# Editing a minibinder against a Bacillales spore coat protein

The target was a spore coat protein from Bacillales.

Target sequence: MGLACSCGVRTNPIAVDPDILIGFPDGMTRRGALTLTANICADRPELSTFTASFVDPNIVDNRSFAFTSTTFTTISCEIIQGECTVSITGMGLVTGELTPRLFFVQFIDSPSPLSDTLSAFSVGDFAAIIEVGELQPALTFFGCPTT

Starting minibinder: LNRLLGPYFLPAPDDPKARVFVGFVEEDEDGNRTLIVPRPAFGLFSREEIDRLIAEVAKDYPLKGEPEFDEQGNLIARVN

In silico complex, binder last:
Amino acid sequence: MGLACSCGVRTNPIAVDPDILIGFPDGMTRRGALTLTANICADRPELSTFTASFVDPNIVDNRSFAFTSTTFTTISCEIIQGECTVSITGMGLVTGELTPRLFFVQFIDSPSPLSDTLSAFSVGDFAAIIEVGELQPALTFFGCPTT
Amino acid sequence: LNRLLGPYFLPAPDDPKARVFVGFVEEDEDGNRTLIVPRPAFGLFSREEIDRLIAEVAKDYPLKGEPEFDEQGNLIARVN
């Protein structure tokens, strides 16, 4: 992805929340480490990428997974309460599974220079964060005005 | 690319100050609008809570038919 982008977000090169709560459709929750990669630009959705890796420390009924995007449907930038917010939908695959799944992820450019907010992450019939994440190091946002 | 018309959230079950993503409305290039509630929402919130959120969404984007579950358990509804 080039340096110029009208709307997008990039990890440098990864962003991690080491302690986030994820819920599953059977009502089970797990607290673990979530690692994301993103190189997302609305000008080139076909070259955009998103991955997520969740590590569940529980040995019994381990819920660790990895997710890789295959297509992007929506890449949207908006200033909400003074913060650049990038919202993304698309399809992807959970590693080891054949079923394509819809995903939604939302990033917010926080005032902190060290971190940014993961306000939503959901994979179709598989998993979703159930609390707001704090990703480190900070991501690079494109397409929101610097004010 | 489709246009996002709104993500929707509910208060987290164990922290009412936190917001948890539940679903969104998107519009395709032809102007067709769809409400999507991915399956994980139904594992995190009661059906009653989700139905109330859908009713609030319908105030802005009225339903064009009954919501239906797809093969993966996501709730899909056409809207105006």

Every structure and binding outcome here was a computed estimate, and none was tested by experiment.

## L1M, R39S and Q72N

We began with L1M, R39S and Q72N. Binder Leu1 lay against target Ala42, Pro45, Thr73 and Ile75, and Arg39 against target Pro25 and Asp125. Binder Gln72 touched target Thr99 and Asp125 and hydrogen-bonded to the target backbone at Pro100.

The predicted effect was weaker binding. The model could not place this design reliably, so we had no contacts to explain why.

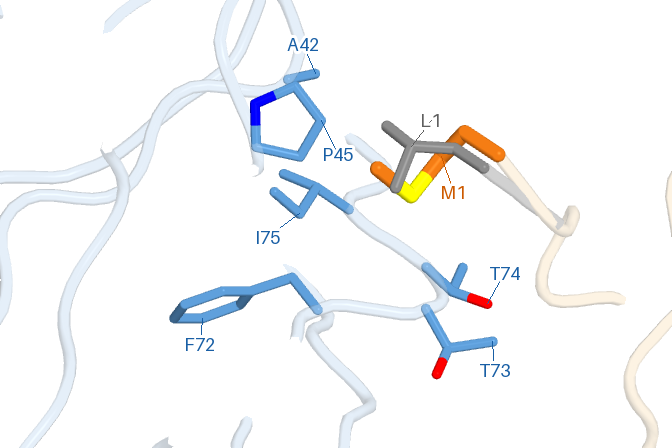
L1M near target Ala42, Pro45, Thr73 and Ile75, with the old side chain gray, the new one orange and target residues blue. These views use one predicted model apiece and draw its polar contacts as dashes; only those that persist from model to model count as bonds in the text.

## P7S, F24M and N74R

Next came P7S, F24M and N74R. Binder Pro7 rested on target Phe104, binder Phe24 met target Thr89 and Leu102, and binder Asn74 grazed target Gly124 and Asp125.

Predicted affinity stood below that of the parent sequence, still our starting design. No dependable complex emerged. Flexible methionine may have covered the target less well than a flat ring, though any of the edits could have been responsible.

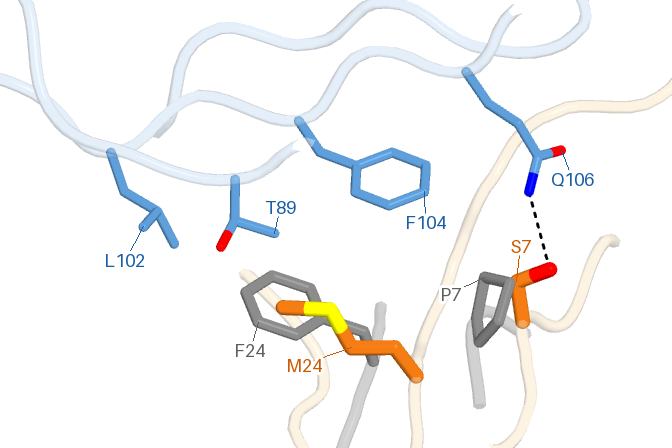
F24M and P7S beside target Thr89, Leu102 and Phe104.

## L4W and D14N

This design carried L4W and D14N. Binder Leu4 brushed target Thr74, Ser76, Ser87 and Phe104, while binder Asp14 had no lasting partner.

As a result of these edits, computed affinity decreased. The binding geometry became uncertain, perhaps because tryptophan was too bulky for leucine's place.

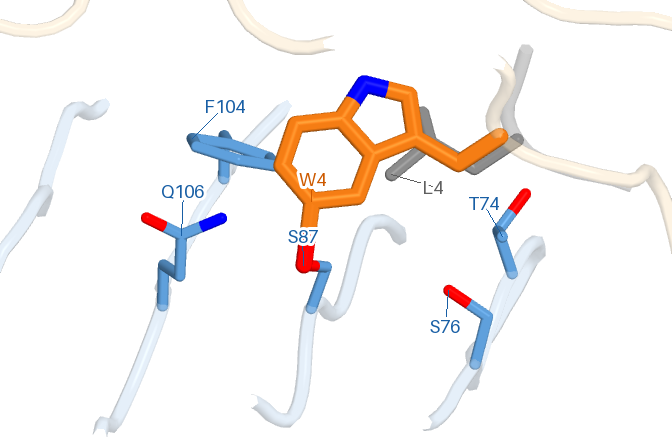
L4W among target Thr74, Ser76, Ser87 and Phe104.

## R39S and Q72N

Then we saw R39S and Q72N without L1M. Recall that binder Arg39 touched target Pro25 and Asp125, and binder Gln72 reached target Thr99, Pro100 and Asp125.

Here, we noted, predicted binding went up sharply. Binder Ser39 hydrogen-bonded to target Asp125 and the backbone of Gly124. Binder Asn72 kept the bond to target Pro100 and now leaned on target Arg101. Nearby, binder Pro38 replaced Phe24 and Ile36 against target Leu102.

Shorter polar side chains plausibly let the surfaces settle together, although we could not divide the credit. This became the parent sequence. The comparison also implicated L1M in the opening design's decline.

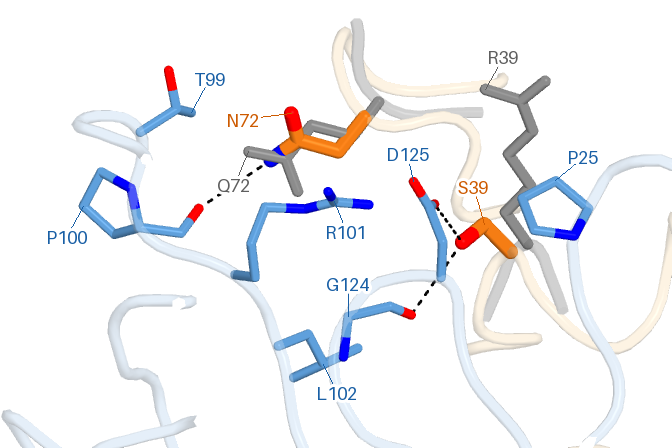
Q72N and R39S with target Pro100, Arg101, Gly124 and Asp125.

## K17R and E71P

K17R and E71P both fell in binder loops, where Lys17 met target Glu131 and Glu71 skimmed target Thr99.

Judged against the parent sequence, the modelled hold was much looser. Neither new residue kept a steady contact, and binder Ser39 lost its hydrogen bonds. Since arginine preserved the charge, I would suspect its shape, or proline restricting the loop beside binder Asn72.

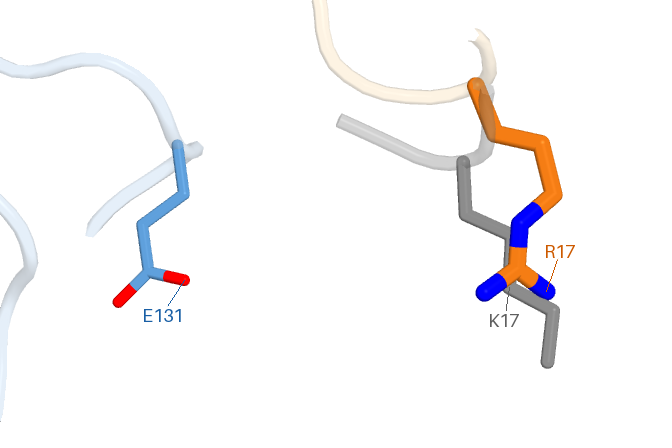
K17R near target Glu131.

## R3H, L44H and N74R

Now take R3H, L44H and N74R. Leu44, in the binder's helix, sat against target Ile129. Binder Arg3 and Asn74 only grazed target Thr74 and Leu102, respectively.

Versus the parent sequence, this was predicted to be a far weaker binder, with no trustworthy placement. Polar histidine may have been a poor partner for isoleucine's hydrocarbon side chain.

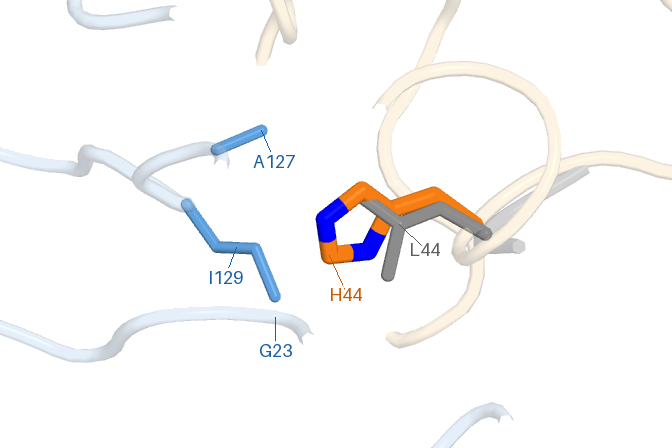
L44H, laid onto the earlier design's pose, near target Gly23, Ala127 and Ile129.

## L4F, K17S and E26D

Here the edits were L4F, K17S and E26D. Binder Leu4 contacted target Ser76 and Phe104, Lys17 met target Glu131, and Glu26 hydrogen-bonded to target Thr74.

The expected effect was much weaker binding, and the complex was left unresolved. Each edit offered a possible cause: a crowding ring, a lost positive charge, or an acid too short to reach its partner.

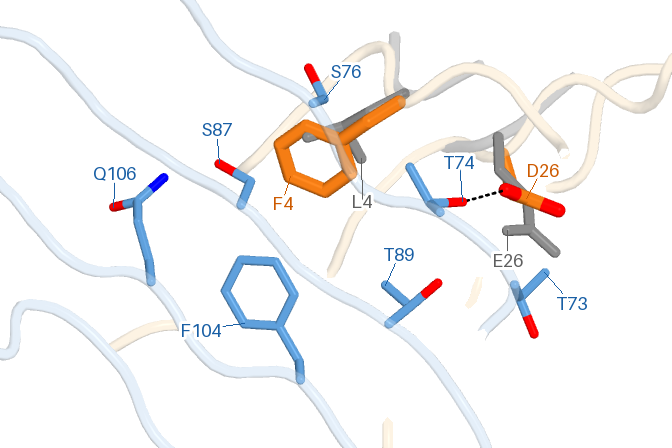
L4F and E26D near target Thr74, Ser76 and Phe104.

## L1I, F24L and P40L

L1I, F24L and P40L exchanged nonpolar shapes. Binder Leu1 occupied its patch around target Pro45, binder Phe24 covered target Thr89 and Phe104, and binder Pro40 nestled along target Gly124 to Ala127.

Predicted affinity stood far below the parent's. Binder Ile1 retained only target Pro45, and binder Leu24 made just glancing contact. Binder Leu40 actually reached further, to the target's Phe24, Pro25 and Ala128, but binder Leu4, Val20 and Phe21 lost contacts. The larger residue may have gained locally while displacing its neighbors.

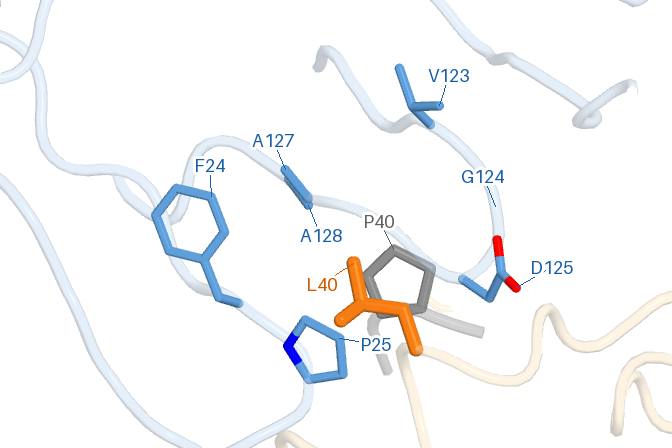
P40L beside target Phe24, Pro25, Gly124 and Asp125.

## A18L and S39K

With A18L and S39K, we replaced binder Ala18, which touched target Glu131, and Ser39, which bonded to target Gly124 and Asp125.

As a result, computed affinity fell steeply. Binder Leu18 found no stable partner, and Lys39 touched target Asp125 without serine's hydrogen bonds. You might expect lysine to suit an aspartate, but, as with the original arginine, length seemed to outweigh charge.

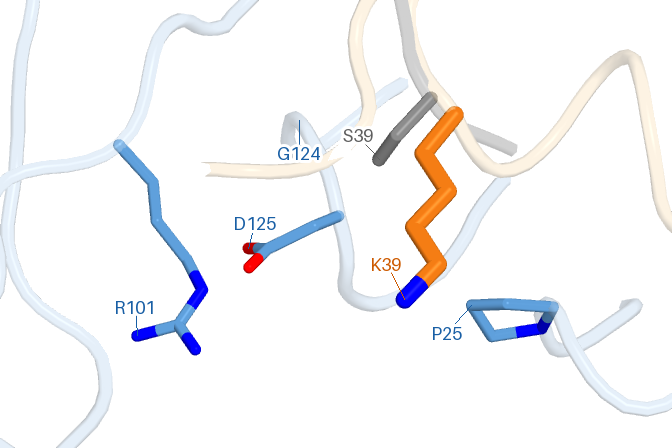
S39K near target Gly124 and Asp125.

## N2L and F21V

N2L and F21V came next. Binder Asn2 lay against target Thr73, their backbones hydrogen-bonded. Phe21, on a binder strand, spanned target Phe104, Ala120 and Ser122.

We noted that predicted binding went far down. The model found no convincing arrangement. Leucine could in principle keep a backbone bond, whereas valine was probably too short to cover the ring's footprint.

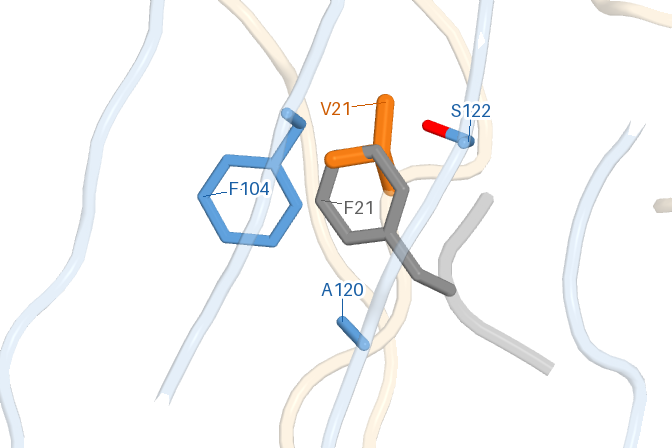
F21V facing target Phe104, Ala120 and Ser122.

## F21M and L44D

F21M and L44D changed that same binder ring over target Phe104, along with the leucine against target Ile129.

Judged against the parent sequence, the expected hold was far looser, and the docking was unreliable. Methionine lacked the flat aromatic face, and aspartate would have put a charge against a nonpolar surface. Either could have been costly.

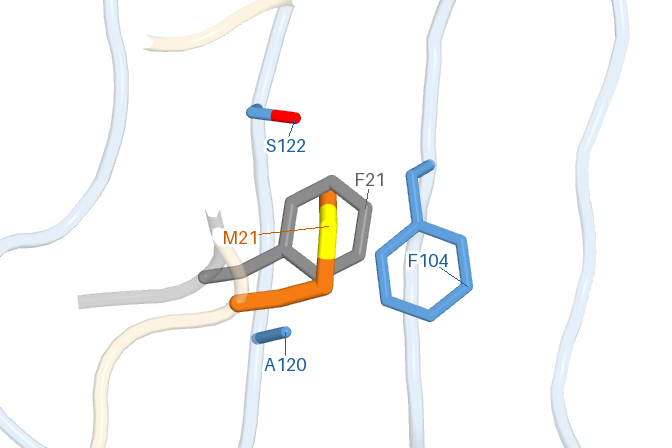
F21M facing target Phe104, Ala120 and Ser122.

## F21A and P40S

Consider F21A and P40S, which removed the binder's rings from the target's Phe104 patch and its Gly124 to Ala127 stretch.

Versus the parent sequence, this was predicted to be a much weaker binder. We had no credible structure to inspect, but alanine presumably left a gap, while serine brought a hydroxyl into a snug site.

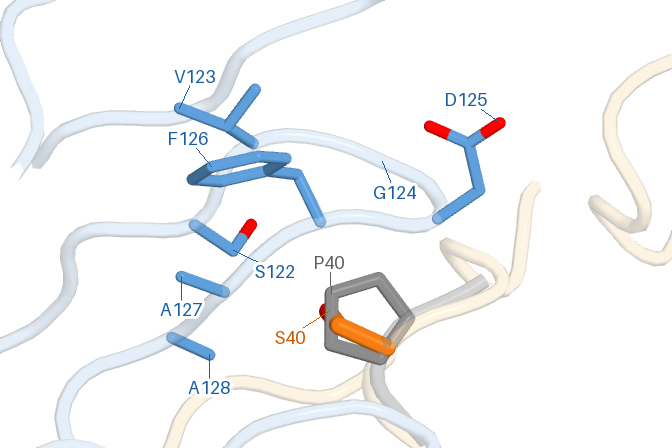
P40S along target Gly124 to Ala127.

## P38E and E71Y

P38E and E71Y altered binder Pro38, resting on target Leu102, and Glu71, lightly touching target Thr99.

The modelled effect was a large loss of binding. Binder Glu38 gained a hydrogen bond to target Ser122, and Tyr71 made no steady contact. Meanwhile, binder Leu4 and Phe24 both left target Phe104. The new bond apparently did not repay the disturbed nonpolar packing.

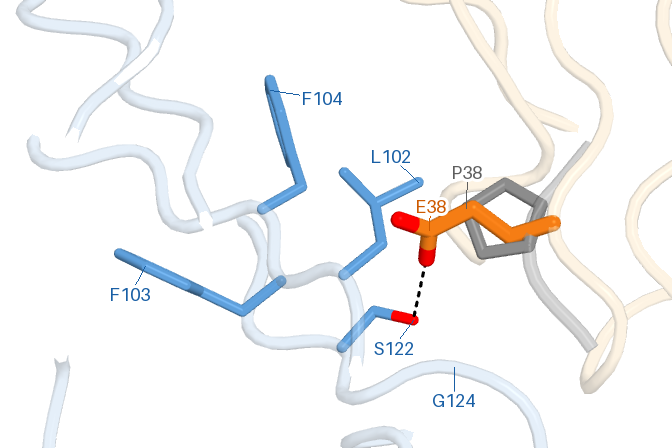
P38E near target Leu102, Phe104 and Ser122.

## R19Q, V20I and L44K

Then came R19Q, V20I and L44K. Binder Arg19 shared a backbone hydrogen bond with target Ile130, while binder Val20 and Leu44 both contacted target Ile129.

Computed affinity stood well below the parent's. The backbone bond disappeared, binder Ile20 shifted to target Ile130, and Lys44 only brushed that residue. Binder Ser39 also lost its bond to target Gly124. Giving up the nonpolar cover on target Ile129 may have let this edge slip.

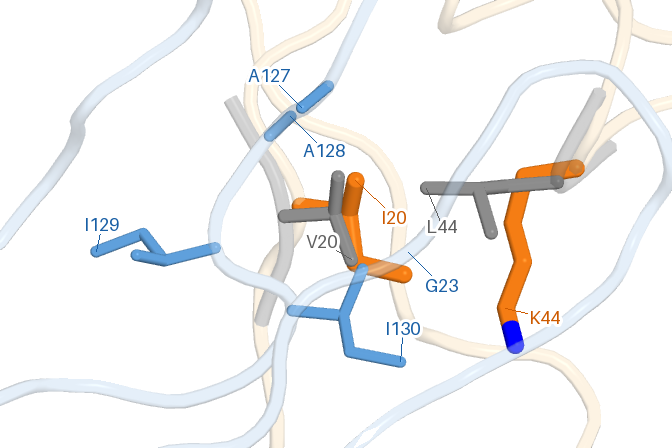
V20I and L44K near target Ile129 and Ile130.

## F9Y and P40D

F9Y and P40D involved binder Phe9, against target Ala120, and Pro40, along the target loop containing Asp125.

As a result of the pair, predicted affinity decreased greatly. No binding mode was well supported. The new aspartate may have repelled target Asp125, and tyrosine's hydroxyl may have lacked room.

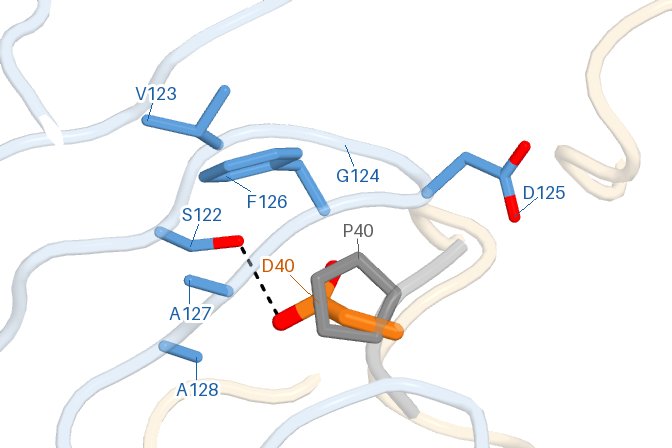
P40D along target Gly124, Asp125, Phe126 and Ala127.

## L1M, P7S and A18G

This design combined L1M, P7S and A18G. Binder Leu1 touched target Ala42, Pro45, Thr73 and Ile75, Pro7 rested on target Phe104, and Ala18 met target Glu131.

This time, we noted, predicted binding went up. Binder Met1 traded target Ala42 for Thr74, Ser7 and Gly18 made only light contacts, and binder Asp15 reached target Glu131.

Those contacts did not clearly explain the gain. L1M and P7S had both appeared in designs predicted to be weaker, so their effects may have depended on the accompanying edits. All three went into the new parent sequence.

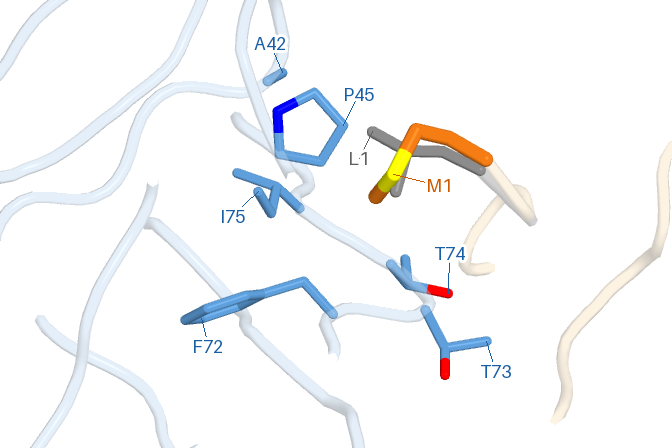
L1M with target Pro45, Thr73, Thr74 and Ile75.

## M1E, L4F and F9L

M1E, L4F and F9L changed binder Met1, lying across target Pro45 and Thr73 to Ile75, Leu4, against target Ser76, and Phe9, against target Ala120.

Judged against the new parent, the modelled hold was much looser, with no reliable fit. Glutamate probably suited the largely nonpolar patch poorly, and an aromatic residue at binder position 4 again accompanied a decline.

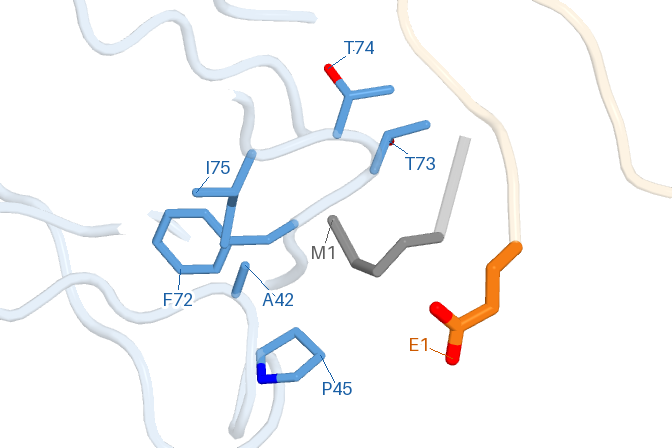
M1E near target Pro45, Phe72 and Ile75.

## A12S, G18A and P40A

Next were A12S, G18A and P40A. Binder Ala12 skimmed target Ile129, Gly18 skimmed target Ile129 to Glu131, and Pro40 lined target Gly124 to Ala127.

Versus the parent sequence, this was expected to be about as good a binder, so the parent stayed. Binder Ser12 remained peripheral, Ala18 met target Ile129 and Glu131, and Ala40 kept target Asp125 to Ala127. Unlike leucine, serine or aspartate, alanine was both small and nonpolar, which may explain its tolerance at position 40.

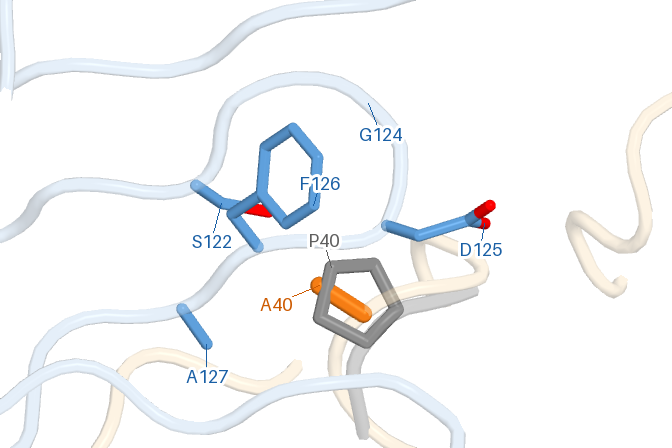
P40A beside target Asp125, Phe126 and Ala127.

## D15R and R19L

D15R and R19L replaced binder Asp15, close to the like-charged target Glu131, and Arg19, backbone-bonded to target Ile130.

The predicted effect was binding neither stronger nor weaker, and the parent was retained. Binder Arg15 touched target Leu21 but approached target Arg31, perhaps exchanging one repulsion for another. Binder Leu19 kept the backbone bond, which evidently did not require arginine.

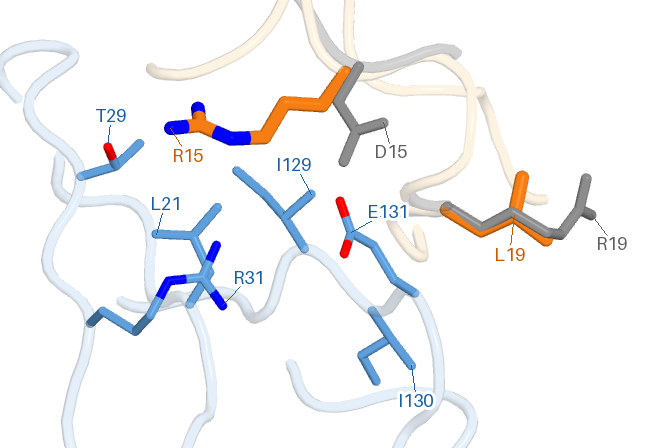
D15R and R19L near target Leu21, Arg31, Ile130 and Glu131.

## The best design and what this target wanted

The best design carried L1M, P7S, A18G, R39S and Q72N. Its predicted binding was far stronger than at the start, and its interface was modelled with confidence.

Final sequence: MNRLLGSYFLPAPDDPKGRVFVGFVEEDEDGNRTLIVPSPAFGLFSREEIDRLIAEVAKDYPLKGEPEFDENGNLIARVN

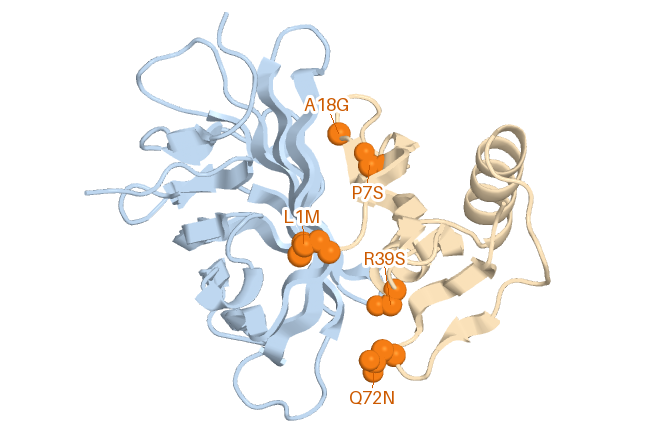
The final complex, with the target pale blue, the binder pale orange and side chains differing from the start as orange spheres.

So what did the predictions favor? The clearest gain came from short polar residues together: binder Ser39 at target Gly124 and Asp125, and binder Asn72 at target Pro100 and Arg101.

Because edits came in groups, the other preferences were more tentative. The models favored phenylalanine at binder positions 9, 21 and 24, across target Ala120, Phe104 and Thr89. They favored binder Pro38 on target Leu102, proline or alanine at 40, methionine or leucine at 1, leucine at 4, and Val20 and Leu44 toward target Ile129. The edges were held by backbone bonds from binder positions 2 and 19, with binder Glu26 at target Thr74 and binder Lys17 at target Glu131.

The predictions argued against aromatic bulk at binder position 4, long basic residues at 39, large or polar ones at 40, polar or charged ones at 44, and any loss of the ring at 21.